Mutating an antibody Fv against a glutaredoxin-like domain

The surface this Fv covered on its target, a glutaredoxin-like domain from Gammaproteobacteria, was an exposed strand edge with hydrophobic side chains, flanked by a helix and several acidic residues. Nothing here was measured: the structures and the effects on binding were all computed predictions.

Target sequence: MGAELILYTREGCHLCEQMQRELVILKDWPEFQLRIVDIDEDPALRERFNEKVPVLTLGEDIICCHRLDRHGLAAALRPD

Starting Fv: VH: EVQLQQSGPVLVKPGASVKISCKASGYDFTKHWMHWVRQSNGKSLEWIGRIYPGRSITSYKHNFKDKASLTVDKSSSTAYMELHSLTSEDSAVYYCAREDFDYWGQGTTLTVSS VL: QAVVTQESALTTSPGETVTLTCRSSTGAVADARSRNWVQEKPDHLFTGLIAGKNKRLPGVPARFSGSLIGDKAALTITGAQTEDEAIYFCALRYRLQFVFGGGTKLTVL

Numbering is sequential along each chain. At the start, VH S56 and T58 in CDR-H2 paired backbone to backbone with the target strand at L34 and I36, while VH R55 reached the helix around target V24. VL R33 and R95 formed salt bridges with target E11 and D38, respectively. Each trial began from the best design so far, called the working design.

1. Consider S to N at VH position 56, R to W at VL 35 and R to Y at VL 95, which greatly improved predicted binding and became the working design. The pose shifted and both of those salt bridges went. VL Y95 lay against target T9, E11, C16, E17 and Q20, hydrogen bonding to Q20 and, through its backbone, E11. VH N56 kept serine's contacts, and VL 35 had no steady contact either way. A broad ring may have suited this patch better than arginine, though no mutation was tested alone.

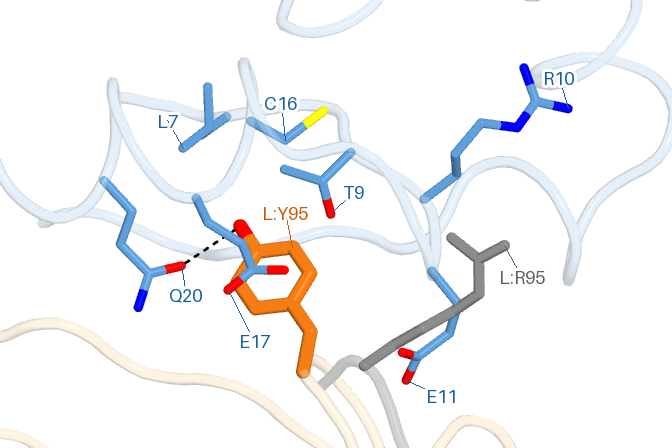
VL R95Y near target T9, E11 and Q20, with the old binder laid onto the new pose (old side chain gray, new orange, target blue). Here and below, any dashes link polar atoms that lie close in one sampled model; only those that persist from model to model count as bonds in the text.

2. The change was I to L at VH 57, Y to N at VL 95 and Q to Y at VL 97, and the computed verdict was strongly destabilizing for binding. No reliable pose emerged. VH I57 had rested on target V24, L34 and I36, and the VL Q97 backbone had bonded to target E11. Asparagine probably could not cover the tyrosine's patch.

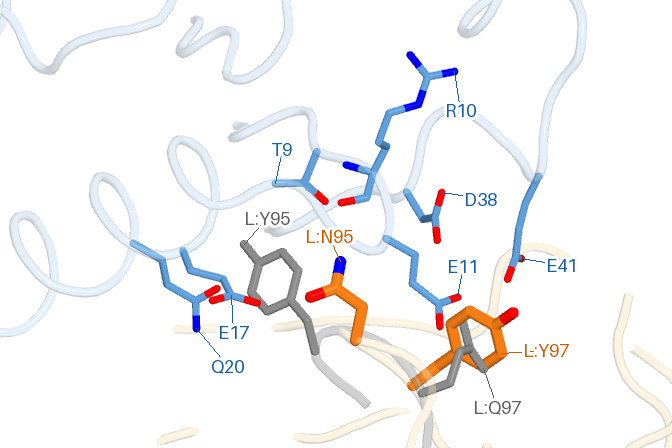
VL Y95N and Q97Y near target T9, E11 and E41.

3. Following S to H at VH 59 and Y to R at VL 94, the Fv was predicted to bind more strongly, and both mutations were carried forward. Histidine touched target I36 as serine had, perhaps covering it better, while VL 94 went from grazing target E11 to no steady contact. VH N56 gained a hydrogen bond to target Q33, VH T58 met Q33 and VH H62 met target D42, although VH Y52 and R55 lost some packing. In this working design, VL Y95 hydrogen bonded to target T9 and the R10 backbone and lay against R10, E11 and D38.

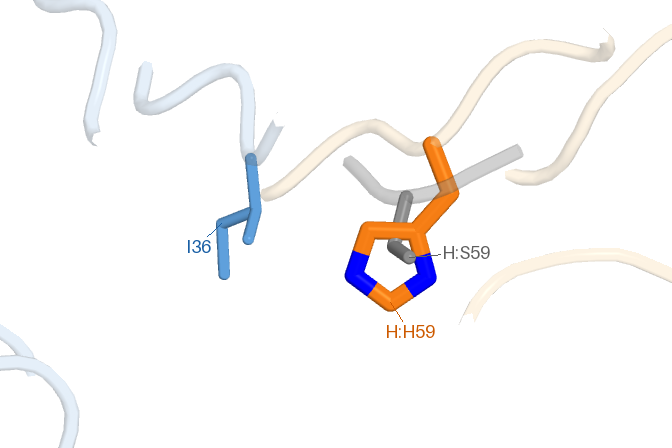
VH S59H beside target I36.

4. Once K to G at VH 31, N to S at VH 56 and Y to R at VL 95 were in the sequence, predicted affinity was lower. Serine kept the strand pairing but lost the hydrogen bond to target Q33. Arginine regained its salt bridge with target D38 and gave up the bonds to T9 and R10, suggesting that charge pairing did not cover the losses. VH 31 made no steady contact before or after.

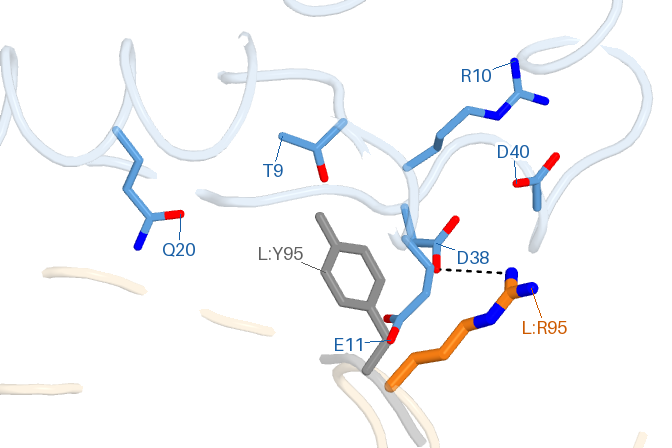
VL Y95R among target T9, R10, E11 and D38.

5. Consider R to N at VH 55, H to S at VH 59 and Y to R at VL 95, which greatly worsened predicted binding. The complex could not be modelled with confidence. VH R55 had leaned on target V24 and bonded to its backbone, a reach that asparagine may have lacked. The other mutations removed the rings beside target I36 and R10.

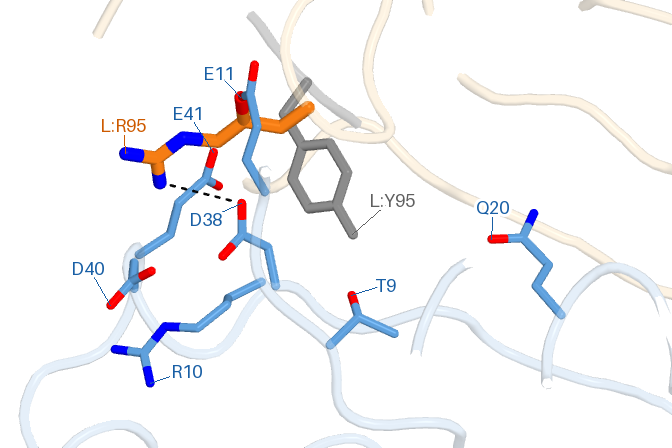
VL Y95R with target T9, R10, D38 and E41.

6. For N to M at VH 56 with Y to H at VL 95, the computed verdict was a large loss of binding. Methionine preserved the backbone pairing with target L34 but not the amide's hydrogen bond to Q33. Histidine still touched target E11 and D38, without bonding to T9 or R10. Packing alone apparently did not replace these polar contacts.

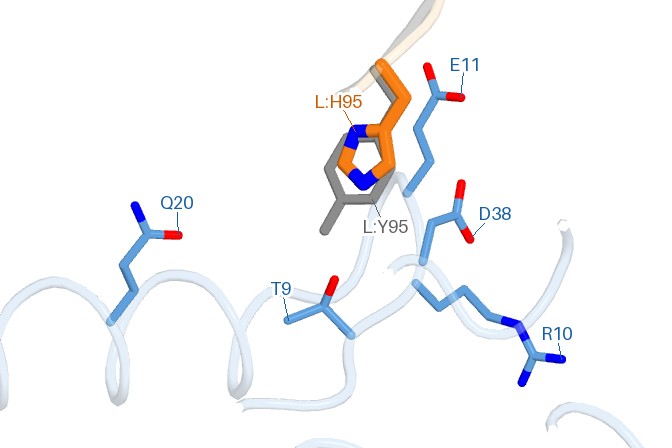
VL Y95H near target T9, R10, E11 and D38.

7. Following I to L at VH 57, H to Q at VH 59 and R to A at VL 33, the Fv was expected to bind about as strongly as before, and the working design stayed unchanged. Leucine kept target L34 and I36 and added Q20, glutamine still met I36, and VL 33 had no steady contact to lose. A new salt bridge from VH K61 to target E41 may have helped offset lost contacts with target Q33 and R35.

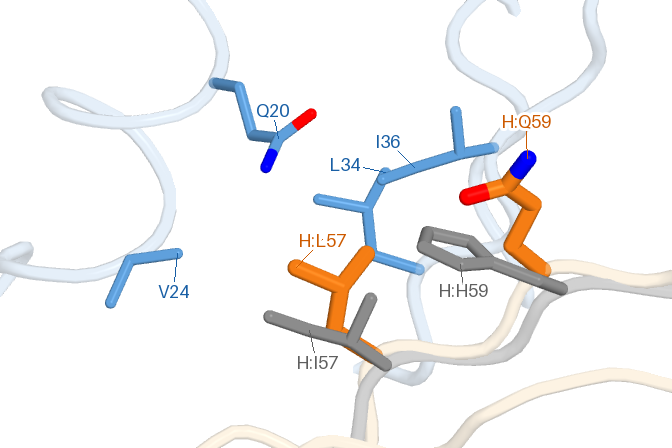
VH I57L and H59Q beside target Q20, L34 and I36.

8. Once VH carried N to K at position 56, I to Y at 57 and T to S at 58, predicted affinity was far lower. There was no dependable pose to inspect. The original residues had run along target Q33 to I36, so the mutations plausibly disturbed the strand pairing: isoleucine and threonine are beta-branched and favor an extended backbone.

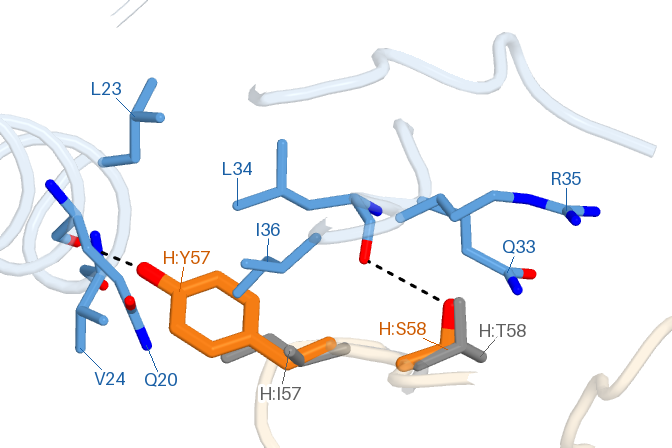
VH I57Y and T58S along target Q33, L34, R35 and I36.

9. Consider R to Y at VH 55 and I to F at VH 57, which worsened predicted binding. Tyrosine still touched target V24 but lost arginine's hydrogen bond to its backbone. Phenylalanine kept target L34 and I36 and also reached V24, while VH H62 lost target E41. The added aromatic bulk seemingly did not repay those losses.

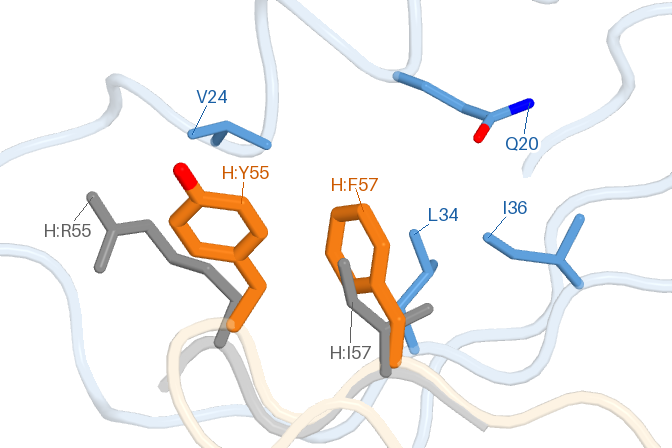
VH R55Y and I57F near target V24, L34 and I36.

10. The mutations were N to D at VH 56, R to D at VL 33 and Y to M at VL 95, and the prediction was much weaker binding. The Fv found no convincing placement. Methionine lacked a hydroxyl for bonding to target T9 and R10, and the added negative charge may have been unwelcome near an already acidic surface.

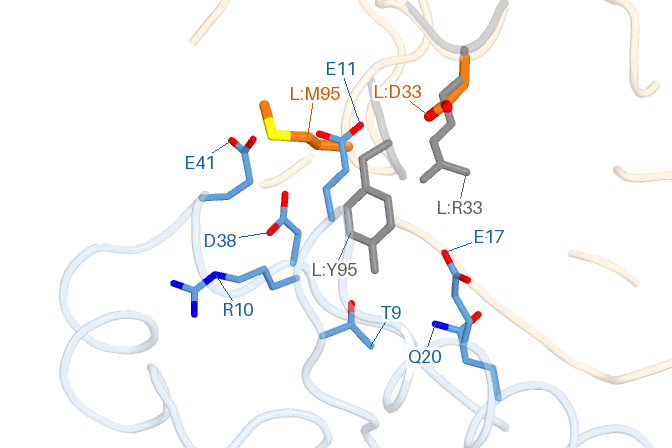
VL Y95M and R33D near target T9, E11 and D38, with the variant laid onto the earlier design's pose.

11. Following H to F at VH 59, R to A at VL 33 and Y to H at VL 95, the Fv was predicted to bind far more weakly. Its pose was uncertain. The alanine had been tolerated in trial 7, so suspicion fell on the loss of tyrosine's bonds to target T9 and R10, or on phenylalanine replacing the histidine at target I36.

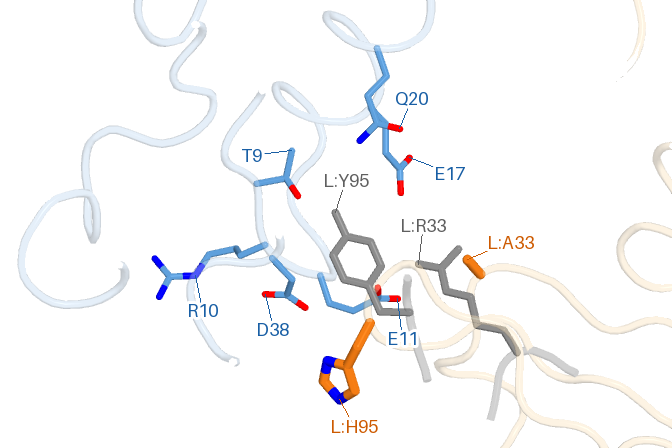
VL Y95H and R33A near target T9, R10 and E11.

12. Once R to Y at VH 55 and T to R at VH 58 were in place, computed affinity was much lower. No trustworthy pose resulted. Tyrosine had already failed to bond to the target V24 backbone in trial 9. Threonine had paired with target L34 and I36, and a long, charged replacement near target R35 may have unsettled that pairing.

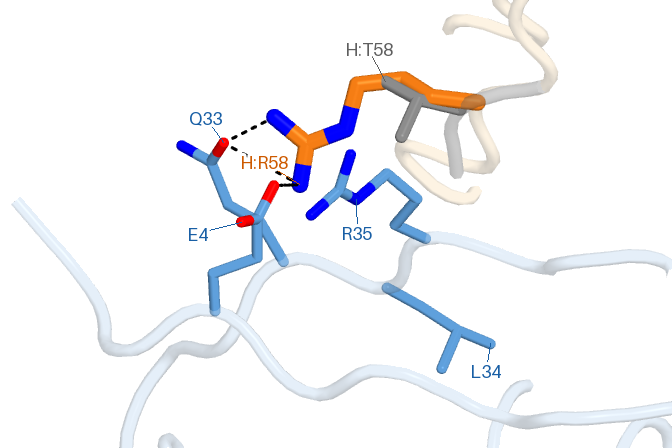
VH T58R beside target E4, Q33, L34 and R35.

13. Consider Y to G at VL 95 and Q to A at VL 97, which sharply reduced predicted binding. Glycine lost the hydrogen bonds to target T9 and R10 and only brushed E11 and D38. Alanine hardly reached target E41, where glutamine had packed. This suggested that CDR-L3 needed side chains long enough to span the gap, although glycine may also have loosened the loop.

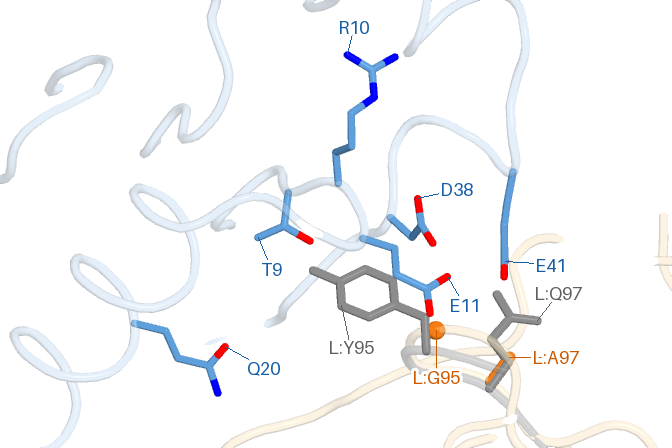
VL Y95G and Q97A near target E11, D38 and E41.

14. For R to S at VH 55, N to Q at VH 56 and L to F at VL 96, the computed verdict was heavily destabilizing for binding. The new contacts could not be read reliably. Leucine had nestled against target I36, V37 and D38, where a rigid ring may have fitted poorly, and the VH mutations put the hydrogen bonds to target V24 and Q33 at risk.

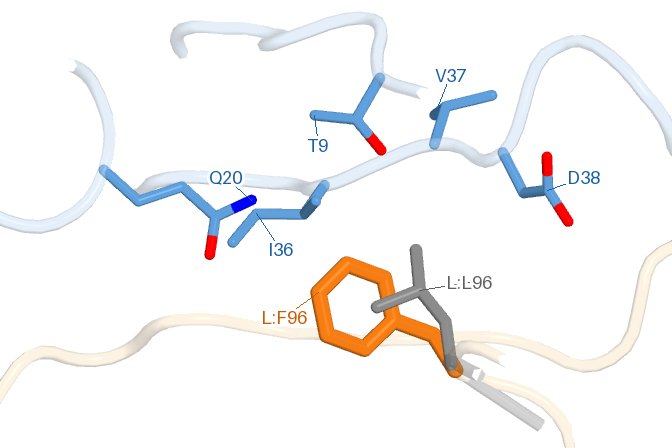
VL L96F near target I36, V37 and D38, with the variant laid onto the earlier design's pose.

15. Following N to T at VH 56 and Y to D at VL 95, modelled binding was far weaker. No clear pose was found. Aspartate put a negative charge where tyrosine had touched target E11 and D38, making repulsion a reasonable guess, and threonine may have missed asparagine's bond to target Q33.

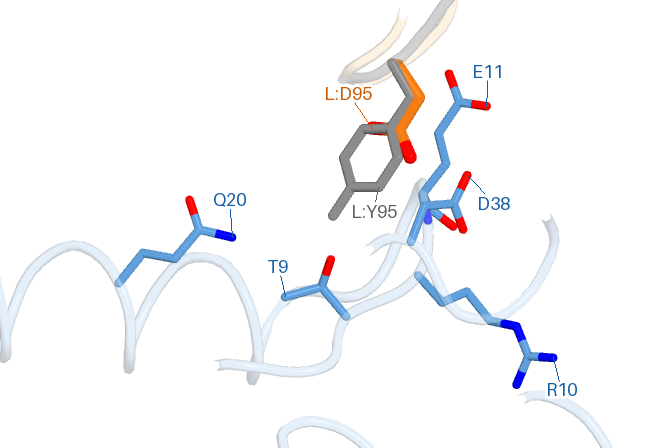
VL Y95D near target R10, E11 and D38, with the variant laid onto the earlier design's pose.

16. Once I to Y at VH 51, H to L at VH 59 and R to N at VL 33 were introduced, expected affinity was far lower. Tyrosine hydrogen bonded to target Q33, which isoleucine had only grazed, but VH N56 switched its bond from Q33 to target E31. VH T58 also lost Q33, and VH K65 lost its backbone bond to target R35. Leucine still met target I36, and VL 33 remained without steady contact. The new bond may have displaced existing ones, but trial 7 tolerated the same losses, so the contacts did not explain so large a drop.

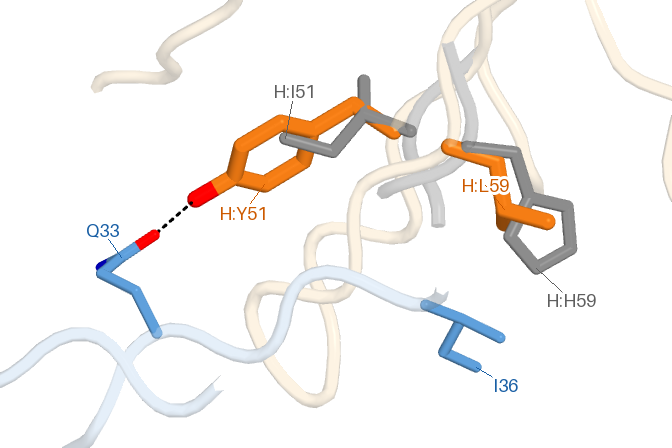
VH I51Y and H59L beside target Q33 and I36.

17. Consider R to I at VH 55, N to L at VH 56 and L to H at VL 96, which made predicted binding much worse. The binding mode was unresolved. The polarity was probably mismatched on both chains: hydrocarbons replaced the side chains bonding to target V24 and Q33, while a polar ring replaced the leucine against hydrophobic target I36 and V37.

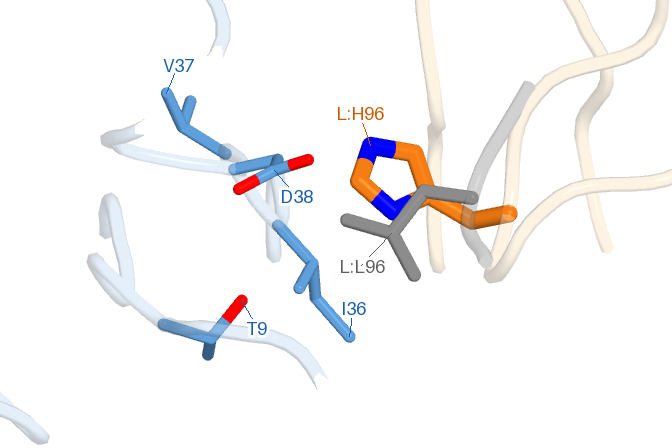
VL L96H near target I36, V37 and D38, with the variant laid onto the earlier design's pose.

18. The change was I to V at VH 57 with H to F at VH 59, and the computed verdict was a large loss of binding. Valine still touched target L34 and I36, and phenylalanine still touched I36, so their own contacts explained little. VL L96, however, lost target I36 and V37, hinting that shape changes in VH could disturb VL packing on the same strand.

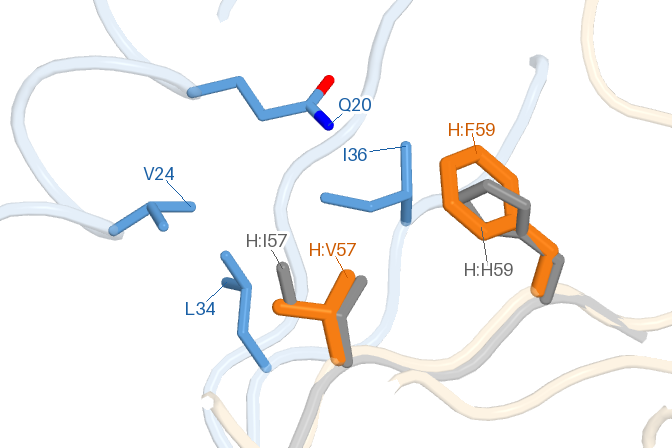
VH I57V and H59F near target V24, L34 and I36.

The best design overall came from trial 3 and carried VH S56N and S59H with VL R35W, Y94R and R95Y. It was predicted to bind far better than the start, with moderate confidence in the modelled interface.

Final Fv: VH: EVQLQQSGPVLVKPGASVKISCKASGYDFTKHWMHWVRQSNGKSLEWIGRIYPGRNITHYKHNFKDKASLTVDKSSSTAYMELHSLTSEDSAVYYCAREDFDYWGQGTTLTVSS VL: QAVVTQESALTTSPGETVTLTCRSSTGAVADARSWNWVQEKPDHLFTGLIAGKNKRLPGVPARFSGSLIGDKAALTITGAQTEDEAIYFCALRRYLQFVFGGGTKLTVL

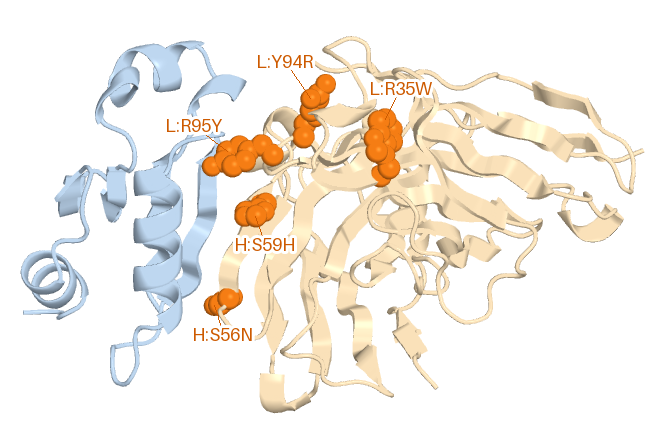
The final complex, with the target pale blue, the Fv pale orange and side chains that differ from the start as orange spheres.

The predictions favored a binder that paired CDR-H2 with the target strand at L34 and I36. That meant arginine at VH 55 to reach the target V24 backbone, asparagine at VH 56 to bond with target Q33, a medium aliphatic residue at VH 57, threonine at VH 58 and histidine at VH 59 over target I36. Leucine at VH 57 and glutamine at VH 59 were tolerated together. Framework residues VH Y60, H62, K65 and L70 extended the contact to target Q33, R35, E41 and D42.

In VL, the predictions favored tyrosine at 95, offering both a ring and hydrogen bonds to target T9 and R10, leucine at 96 against target I36 and V37, and glutamine at 97 against target E41. They disfavored variants that shrank or charged VL 95, removed the hydrogen bonding side chains at VH 55 and 56, put aromatics at VH 57 or VL 96, or made VH 59 purely hydrophobic. Since every trial combined mutations, these preferences for single positions remained inferences.